# Mutating a minibinder against a winged helix-turn-helix transcriptional regulator

The starting design is an 88-residue minibinder that lays its second and third helices across a largely helical surface of its target, a winged helix-turn-helix transcriptional regulator. The structures are models, and every verdict on binding is a prediction computed from them, with nothing measured.

Target sequence: METPEIPKQMMLLAQEFEACRHAFTAMGDENRQRIIITMLNNPGGIRVGEITKYTNLSRPAVSHHLRILKEAGIVSMYKQGTMHFYHVDANESQWEQITGLITHINELVKEVSAKRENGERCFGKQVEEE

Starting design: MDELEEIIERVEESGEELDAEMDRGGSLEEGIEVRTRFLTDVIEFFDFLQQNFNRIQDERTIERVLRALSKVKRRLRRMIDLIFRHAQ

A model of the two together, with the target as the first chain:
């Protein structure tokens, strides 16, 4: 019936961010970014031992970070025999969540901009002088 | 000083550094520190919004938050496009 107030829409954005938090947290680490970049330079997939060459990390550290990236839905693994190959493969669900957040922010900003062009008040409560 | 203002200033500062890094057109490796700092600040910003949205009621504060969100959105989209363009 009624359009949500802007403060309520901000709360919904923050809740939507929670669905993406795992991905942003996983990418918010310098070593994990180095691993992501290494995998992007090897798009067919790369093994833990090869990642250590480019990242200055021990084998156990690389494995730990790959687990985090995999759990965040940024990286996928496939097997050939006993070898495990990792590659960047943000699954549809993770990218849909991130894309949805970005789209929702854009729509909110556009809504506010449109109301300002029409001279409408689009914010919640006005600031009282007192 | 307002805690919200400090959080916004931090994410805007790291966002400006991110813009400058992306404008230089360097390698993805060269941007690691700046992207990490920006993402950390973005997480803190959304954490604050989630915990404090009931306190964000006046027009000036709402406008400040929306301006910050607009910049975060633009920078996130640009950063993601840059990173995953290299996957092509």

The binder's helix 2 runs from the target's Ile37 past Phe24 and Phe17 to Met11. Helix 3 returns from the target's Ile6 and Met10 past Ile105 and Ile102 to Trp95. Every mutation is in the binder, and each step is made on, and compared with, the best design so far.

## Step 1: Leu28Thr

What happens when this leucine in helix 2 becomes threonine?

The design ranks far worse. Both side chains reach the target's Ile37, but threonine is shorter and partly polar, so it probably covers that greasy residue less well. Distant helix 3 contacts with the target's Phe123 and Ile102 also disappear.

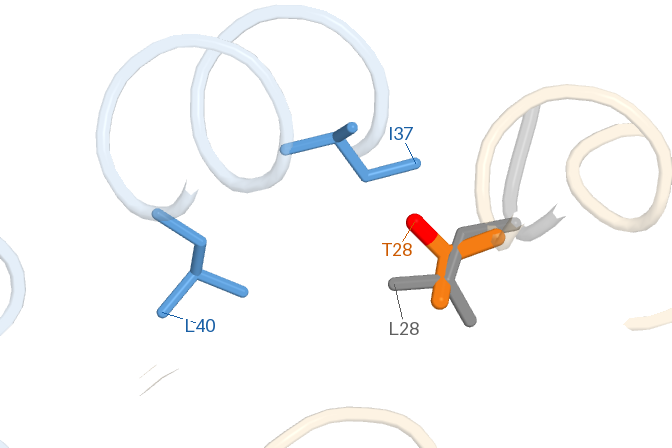
Leu28Thr beside the target's Ile37 and Leu40, with the old side chain gray, the new one orange and target residues blue. These views use one predicted model apiece and draw its polar contacts as dashes; the text counts only contacts that most of the models share.

## Step 2: Leu39Gly and Ile62Val

How does the design fare with a smaller residue in each interface helix?

It is a far poorer predicted binder. Leu39 lies against the target's Phe24, Met27 and Gly28, whereas glycine holds no lasting contact. Val62 keeps the target's Ile6 but gives up Pro7, Met10 and Phe123. Both mutations remove hydrophobic surface, and either could be responsible.

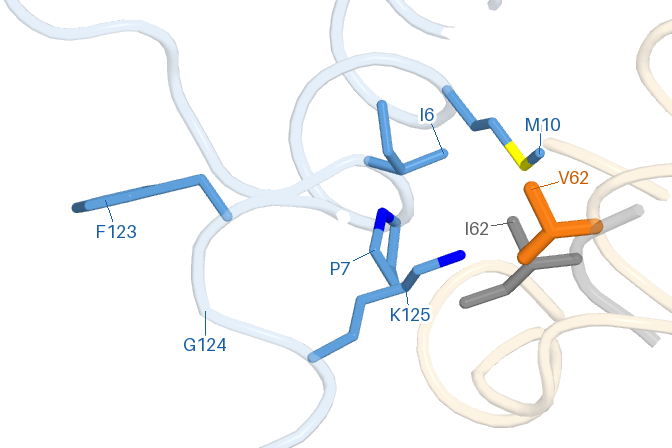
Ile62Val with the target's Ile6, Pro7, Met10 and Phe123.

## Step 3: Phe46His and Glu63Phe

What if helix 2 gives up a phenylalanine and helix 3 gains one?

The predicted effect is strongly negative. His46 stays against the target's Phe17 and adds a hydrogen bond to the backbone of Ala14. Phe63 meets the target's Val112 but forfeits glutamate's salt bridge with Arg116. The new contacts apparently cannot compensate, though the cost cannot be divided between the mutations.

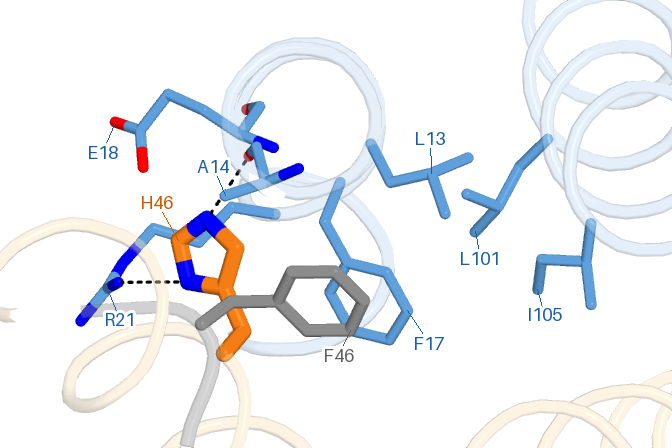
Phe46His among the target's Ala14, Phe17 and Glu18.

## Step 4: Asp47Gly

What follows from removing this acidic side chain in helix 2?

The mutation is predicted to be harmful. Asp47 forms a salt bridge with the target's Arg21 while sitting near the like-charged Glu18, and glycine does neither. The attraction may outweigh the repulsion, and glycine may also loosen the helix.

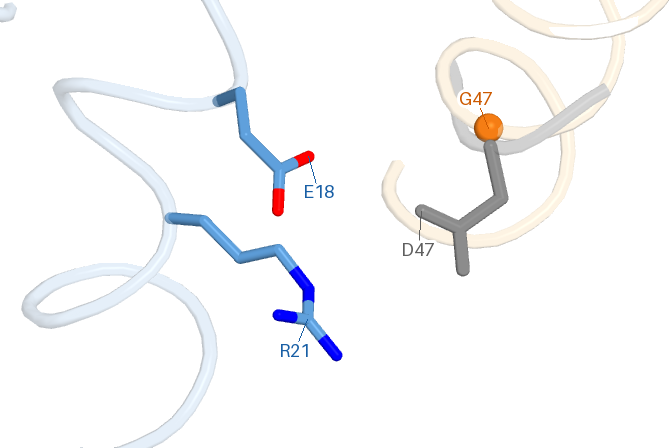
Asp47Gly with the target's Glu18 and Arg21.

## Step 5: Glu59Gln

Does the charge at this early position in helix 3 matter?

The design ranks about the same without it. Glutamine has nearly the shape of glutamate and rests against the target's Phe123 as before, so the charge seems dispensable here. The mutation is not carried forward.

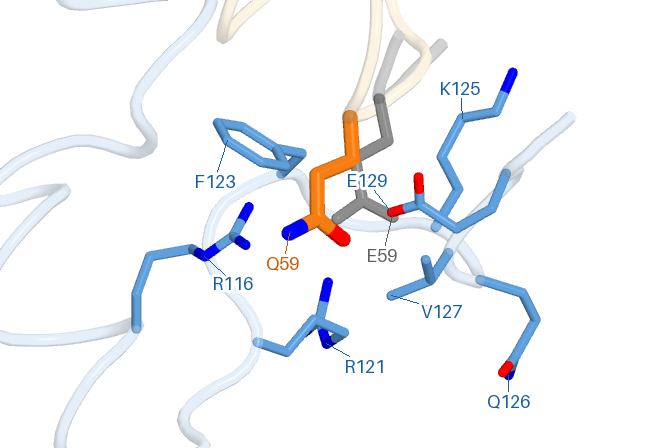
Glu59Gln near the target's Arg116 and Phe123.

## Step 6: Gln57Thr

What does threonine do in the loop between helices 2 and 3?

It is predicted to be harmless, and brings no gain. Gln57 only grazes the target's Gly124 and Lys125, and Thr57 only grazes Pro7, so the position probably contributes little. Glutamine stays.

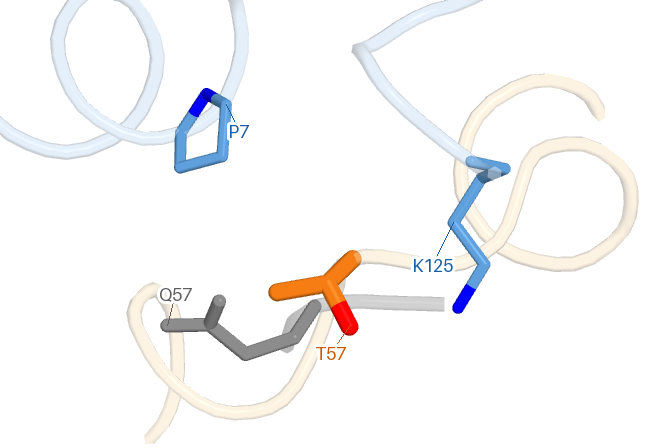
Gln57Thr with the target's Pro7 and Lys125.

## Step 7: Leu66Asp

How does aspartate compare with leucine at this spot in helix 3?

The variant ranks worse. Leu66 nestles among the target's Ile6, Met10, Leu108, Val112 and Phe123, a nonpolar pocket where a charge would be costly to bury. Asp66 merely brushes the target's Asn106, the binder shifts position, and its Glu63 loses the salt bridge to the target's Arg116.

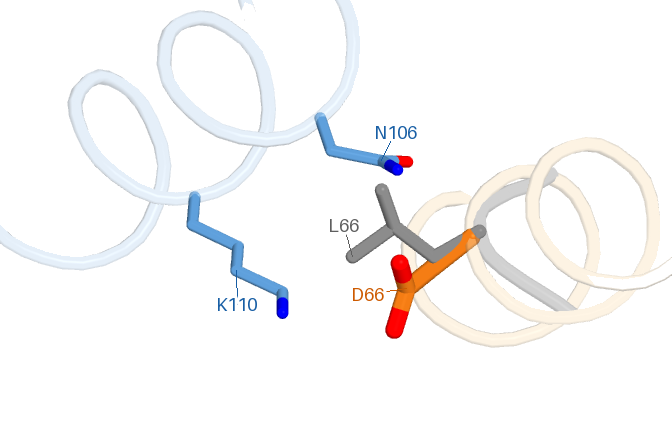
Leu66Asp near the target's Asn106 and Lys110, with the old binder laid onto the new pose.

## Step 8: Phe46Glu

What happens when position 46 alone changes, this time to glutamate?

The result is a poorer predicted binder. Glu46 still touches the target's Phe17 and gains a salt bridge with Arg21, but it sits close to the acidic Glu18. As in step 3, the binder's Ile43 loses touch with the target's Phe17, suggesting that phenylalanine helps hold this hydrophobic cluster together.

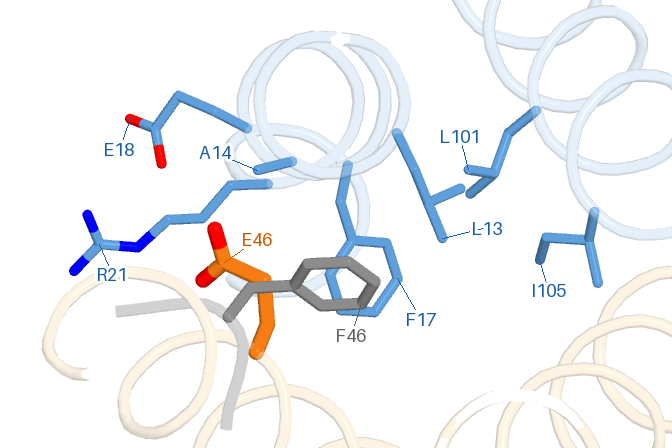
Phe46Glu with the target's Phe17, Glu18 and Arg21.

## Step 9: Glu59Ile

How does position 59 respond to a hydrophobic side chain?

The predicted effect is negative. Isoleucine still meets the target's Phe123, while the binder's Ile62 and Glu63 lose the target's Pro7 and Phe123, respectively. Those same losses are harmless in step 6, so the contacts do not explain this result. Since glutamine is tolerated, the position may prefer a flexible, polar residue.

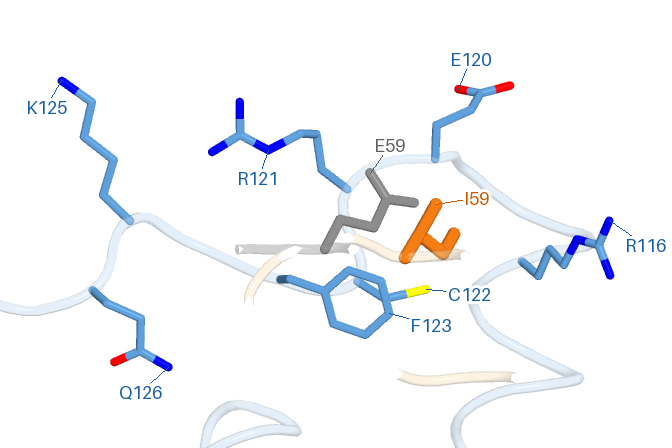
Glu59Ile near the target's Arg116 and Phe123.

## Step 10: Glu33Arg and Ile56Phe

What comes of reversing a charge in helix 2 while enlarging a loop residue?

The design ranks far worse. Arg33 removes a like-charge pairing with the target's Glu30 but hardly reaches that residue, and Phe56 touches the target's Met10 just as isoleucine does. The binder's Glu29 trades the target's Ile37 for a salt bridge with Arg34, and contacts with the target's Gly28 and Val88 vanish. Neither mutation can be singled out.

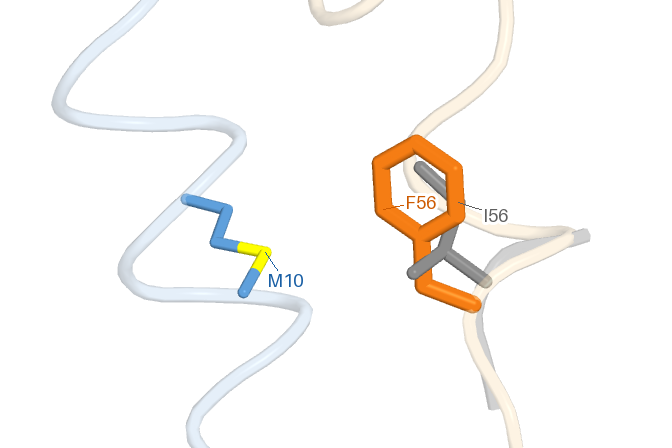
Ile56Phe beside the target's Met10.

## Step 11: Lys73Ala

What is the effect of trimming this lysine midway along helix 3?

The variant is a better predicted binder and becomes the best design so far. Lys73 lies across the target's Ile102 and Ile105 and hydrogen-bonds to Asn106, while alanine keeps only Ile105. Removing a long, charged side chain from a greasy surface may let the helix settle more comfortably. The binder's Glu59 also gains a salt bridge with the target's Arg116.

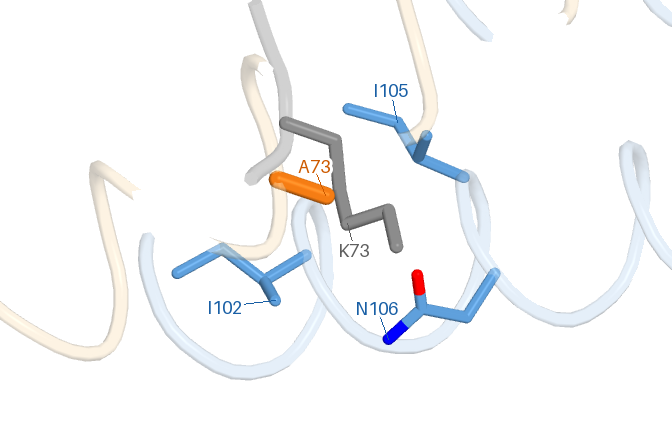
Lys73Ala with the target's Ile102, Ile105 and Asn106.

## Step 12: Ile32Lys and Thr36Glu

How do opposite charges fare on neighboring turns of helix 2?

They are predicted to be very harmful, and the binder can no longer be placed on the target with confidence. Before the change, Ile32 fits among the target's Glu30, Gln33, Arg34 and Ile37, and Thr36 sits against Gly28, Asp29 and Glu30. Lysine could spoil the nonpolar fit and glutamate could repel the target's acids, but both explanations are conjecture.

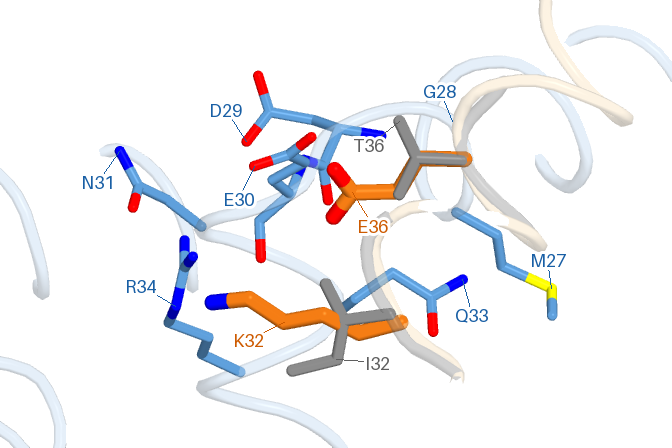
Thr36Glu and Ile32Lys near the target's Asp29, Glu30, Gln33 and Arg34, with the variant laid onto the earlier design's pose.

## Step 13: Ile43Val

Does one carbon fewer make a difference in the middle of helix 2?

The predicted effect is neutral. Valine reaches the target's Phe17 and Phe24 just as isoleucine does, so either branched hydrophobic residue seems adequate. The binder's Gln50 gains a hydrogen bond to the target's Arg21 without evident benefit, and Ile43 is retained.

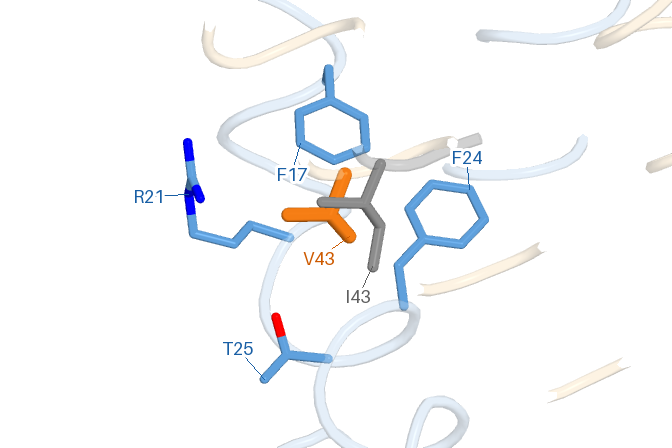
Ile43Val with the target's Phe17, Arg21 and Phe24.

## Step 14: His86Ala

What happens when alanine replaces the histidine near the end of helix 3?

The ranking is essentially unchanged. His86 touches the target's Leu40 and hydrogen-bonds to Asn41, and alanine keeps neither contact. These interactions at the rim appear to be worth little, perhaps because water can stand in for them. The mutation is not kept.

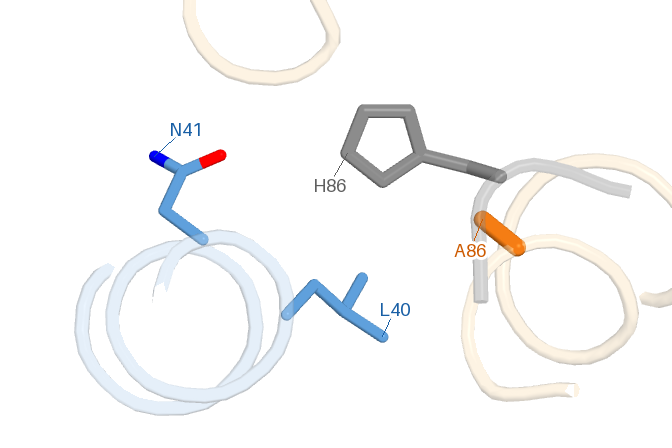
His86Ala beside the target's Leu40 and Asn41.

## Step 15: Leu76Pro

How does the design respond to proline within helix 3?

It ranks worse. Leu76 spans the target's Phe24 and Ile102, whereas proline makes no lasting contact. Proline also lacks the backbone hydrogen that a helix needs, and distortion could explain why the binder's neighboring Arg77 lets go of the target's Ile102.

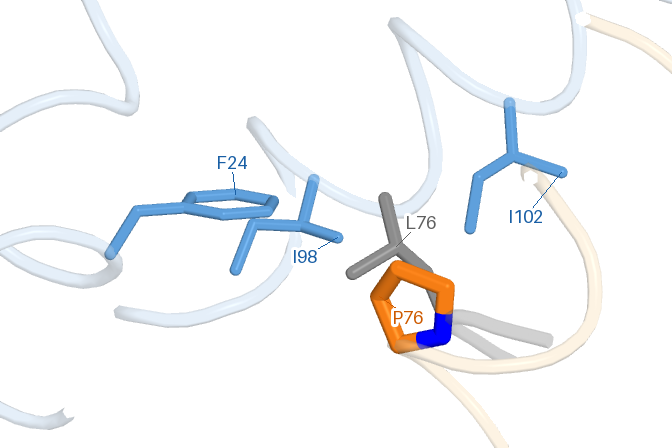
Leu76Pro with the target's Phe24, Ile98 and Ile102.

## Step 16: Arg35Tyr

What does an aromatic ring do in place of this helix 2 arginine?

It makes a poorer predicted binder. Arg35 hydrogen-bonds to the target's Gln33, which the stiffer tyrosine scarcely touches. Losing that bond plausibly costs more than the binder's Ile83 gains from new contacts with the target's Leu40 and Trp95.

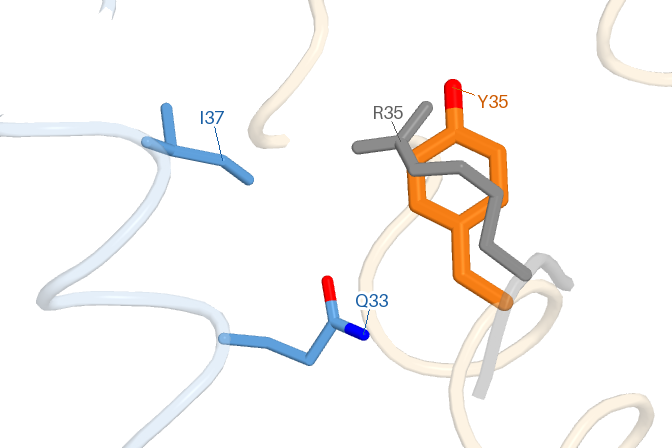
Arg35Tyr near the target's Gln33 and Ile37.

## Step 17: Thr36Val and Phe84Arg

What if helix 2 becomes less polar while helix 3 gains a charge?

The pair ranks better and joins Lys73Ala in the best design so far. Val36 keeps threonine's shape and its contacts with the target's Gly28, Asp29 and Glu30. Arg84 preserves phenylalanine's contact with the target's Trp95 and adds a hydrogen bond to the backbone of Ala90, while the binder's Ile83 also reaches that tryptophan. Arginine's long stem and polar tip plausibly suit this site, but neither mutation is tested alone.

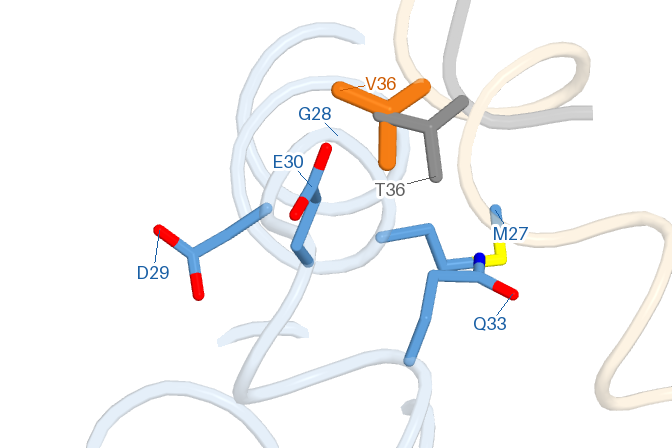
Thr36Val with the target's Gly28, Asp29, Glu30 and Gln33.

## Step 18: Ile83Met and Ala87Met

How do two methionines fare at the end of helix 3?

Together they are predicted to be harmful. Met87 extends alanine's contact with the target's Val88 to Leu40, Ala90 and Trp95, but Met83 leaves Trp95 and only skims Ile36 and Leu40. The binder's Arg84 also loses its hydrogen bond to the target's Ala90. Crowding is a possible cause, though the mutations' separate roles are unknown.

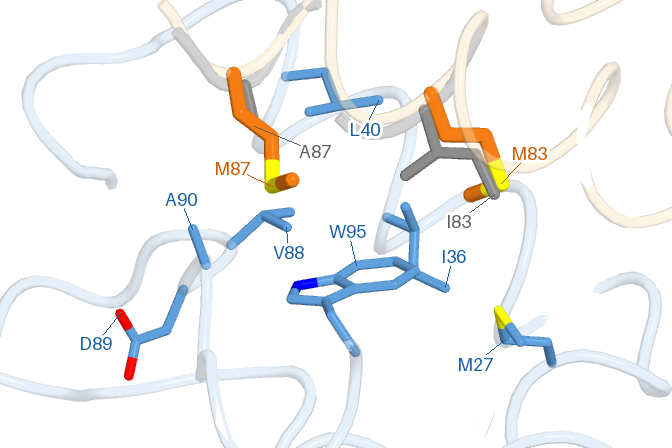
Ala87Met and Ile83Met among the target's Leu40, Val88, Ala90 and Trp95.

## Step 19: Phe46Thr

What does a small, uncharged residue do at position 46?

The design ranks worse. Threonine still touches the target's Phe17, but the binder's Ile43 loses that contact, as it does with histidine and glutamate here. The shared pattern suggests that this site favors a large nonpolar ring.

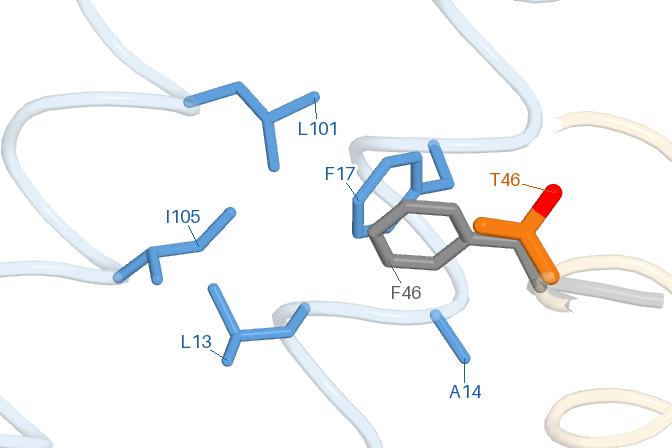
Phe46Thr with the target's Leu13, Phe17, Leu101 and Ile105.

## The resulting design

The best design overall comes from step 17 and carries Thr36Val, Lys73Ala and Phe84Arg. It ranks far better than the start, and its interface is modeled with confidence.

Final design: MDELEEIIERVEESGEELDAEMDRGGSLEEGIEVRVRFLTDVIEFFDFLQQNFNRIQDERTIERVLRALSKVARRLRRMIDLIRRHAQ

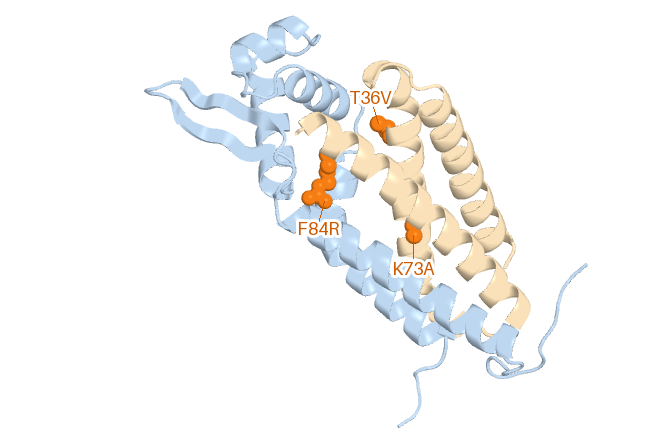
The whole final complex, with the target pale blue, the binder pale orange and the side chains that differ from the start as orange spheres.

## What this target wants from a binder

The predictions favor a hydrophobic face along both helices. The clearest cases are the binder's Leu28 against the target's Ile37, Phe46 against Phe17, Leu66 among Met10, Leu108 and Val112, and Leu76 against Phe24 and Ile102. The binder's Ile32, Leu39 and Ile62 probably belong to this face too, although each changes only as part of a pair. Position 43 accepts isoleucine or valine, and position 73 favors alanine over lysine beside the target's Ile105.

Among polar residues, the predictions favor the binder's Asp47 facing the target's Arg21, and Arg35 facing Gln33. Val36 and Arg84 are favored in combination, the arginine reaching the target's Ala90 and Trp95. Binder positions 57 and 86 tolerate the substitutions tried, and position 59 accepts glutamine but ranks worse with isoleucine.

The changes to avoid, by these predictions, are polar or charged replacements for the binder's Leu28, Phe46 and Leu66, glycine or proline at the helical contacts tested, charges at both 32 and 36, and methionines at both 83 and 87.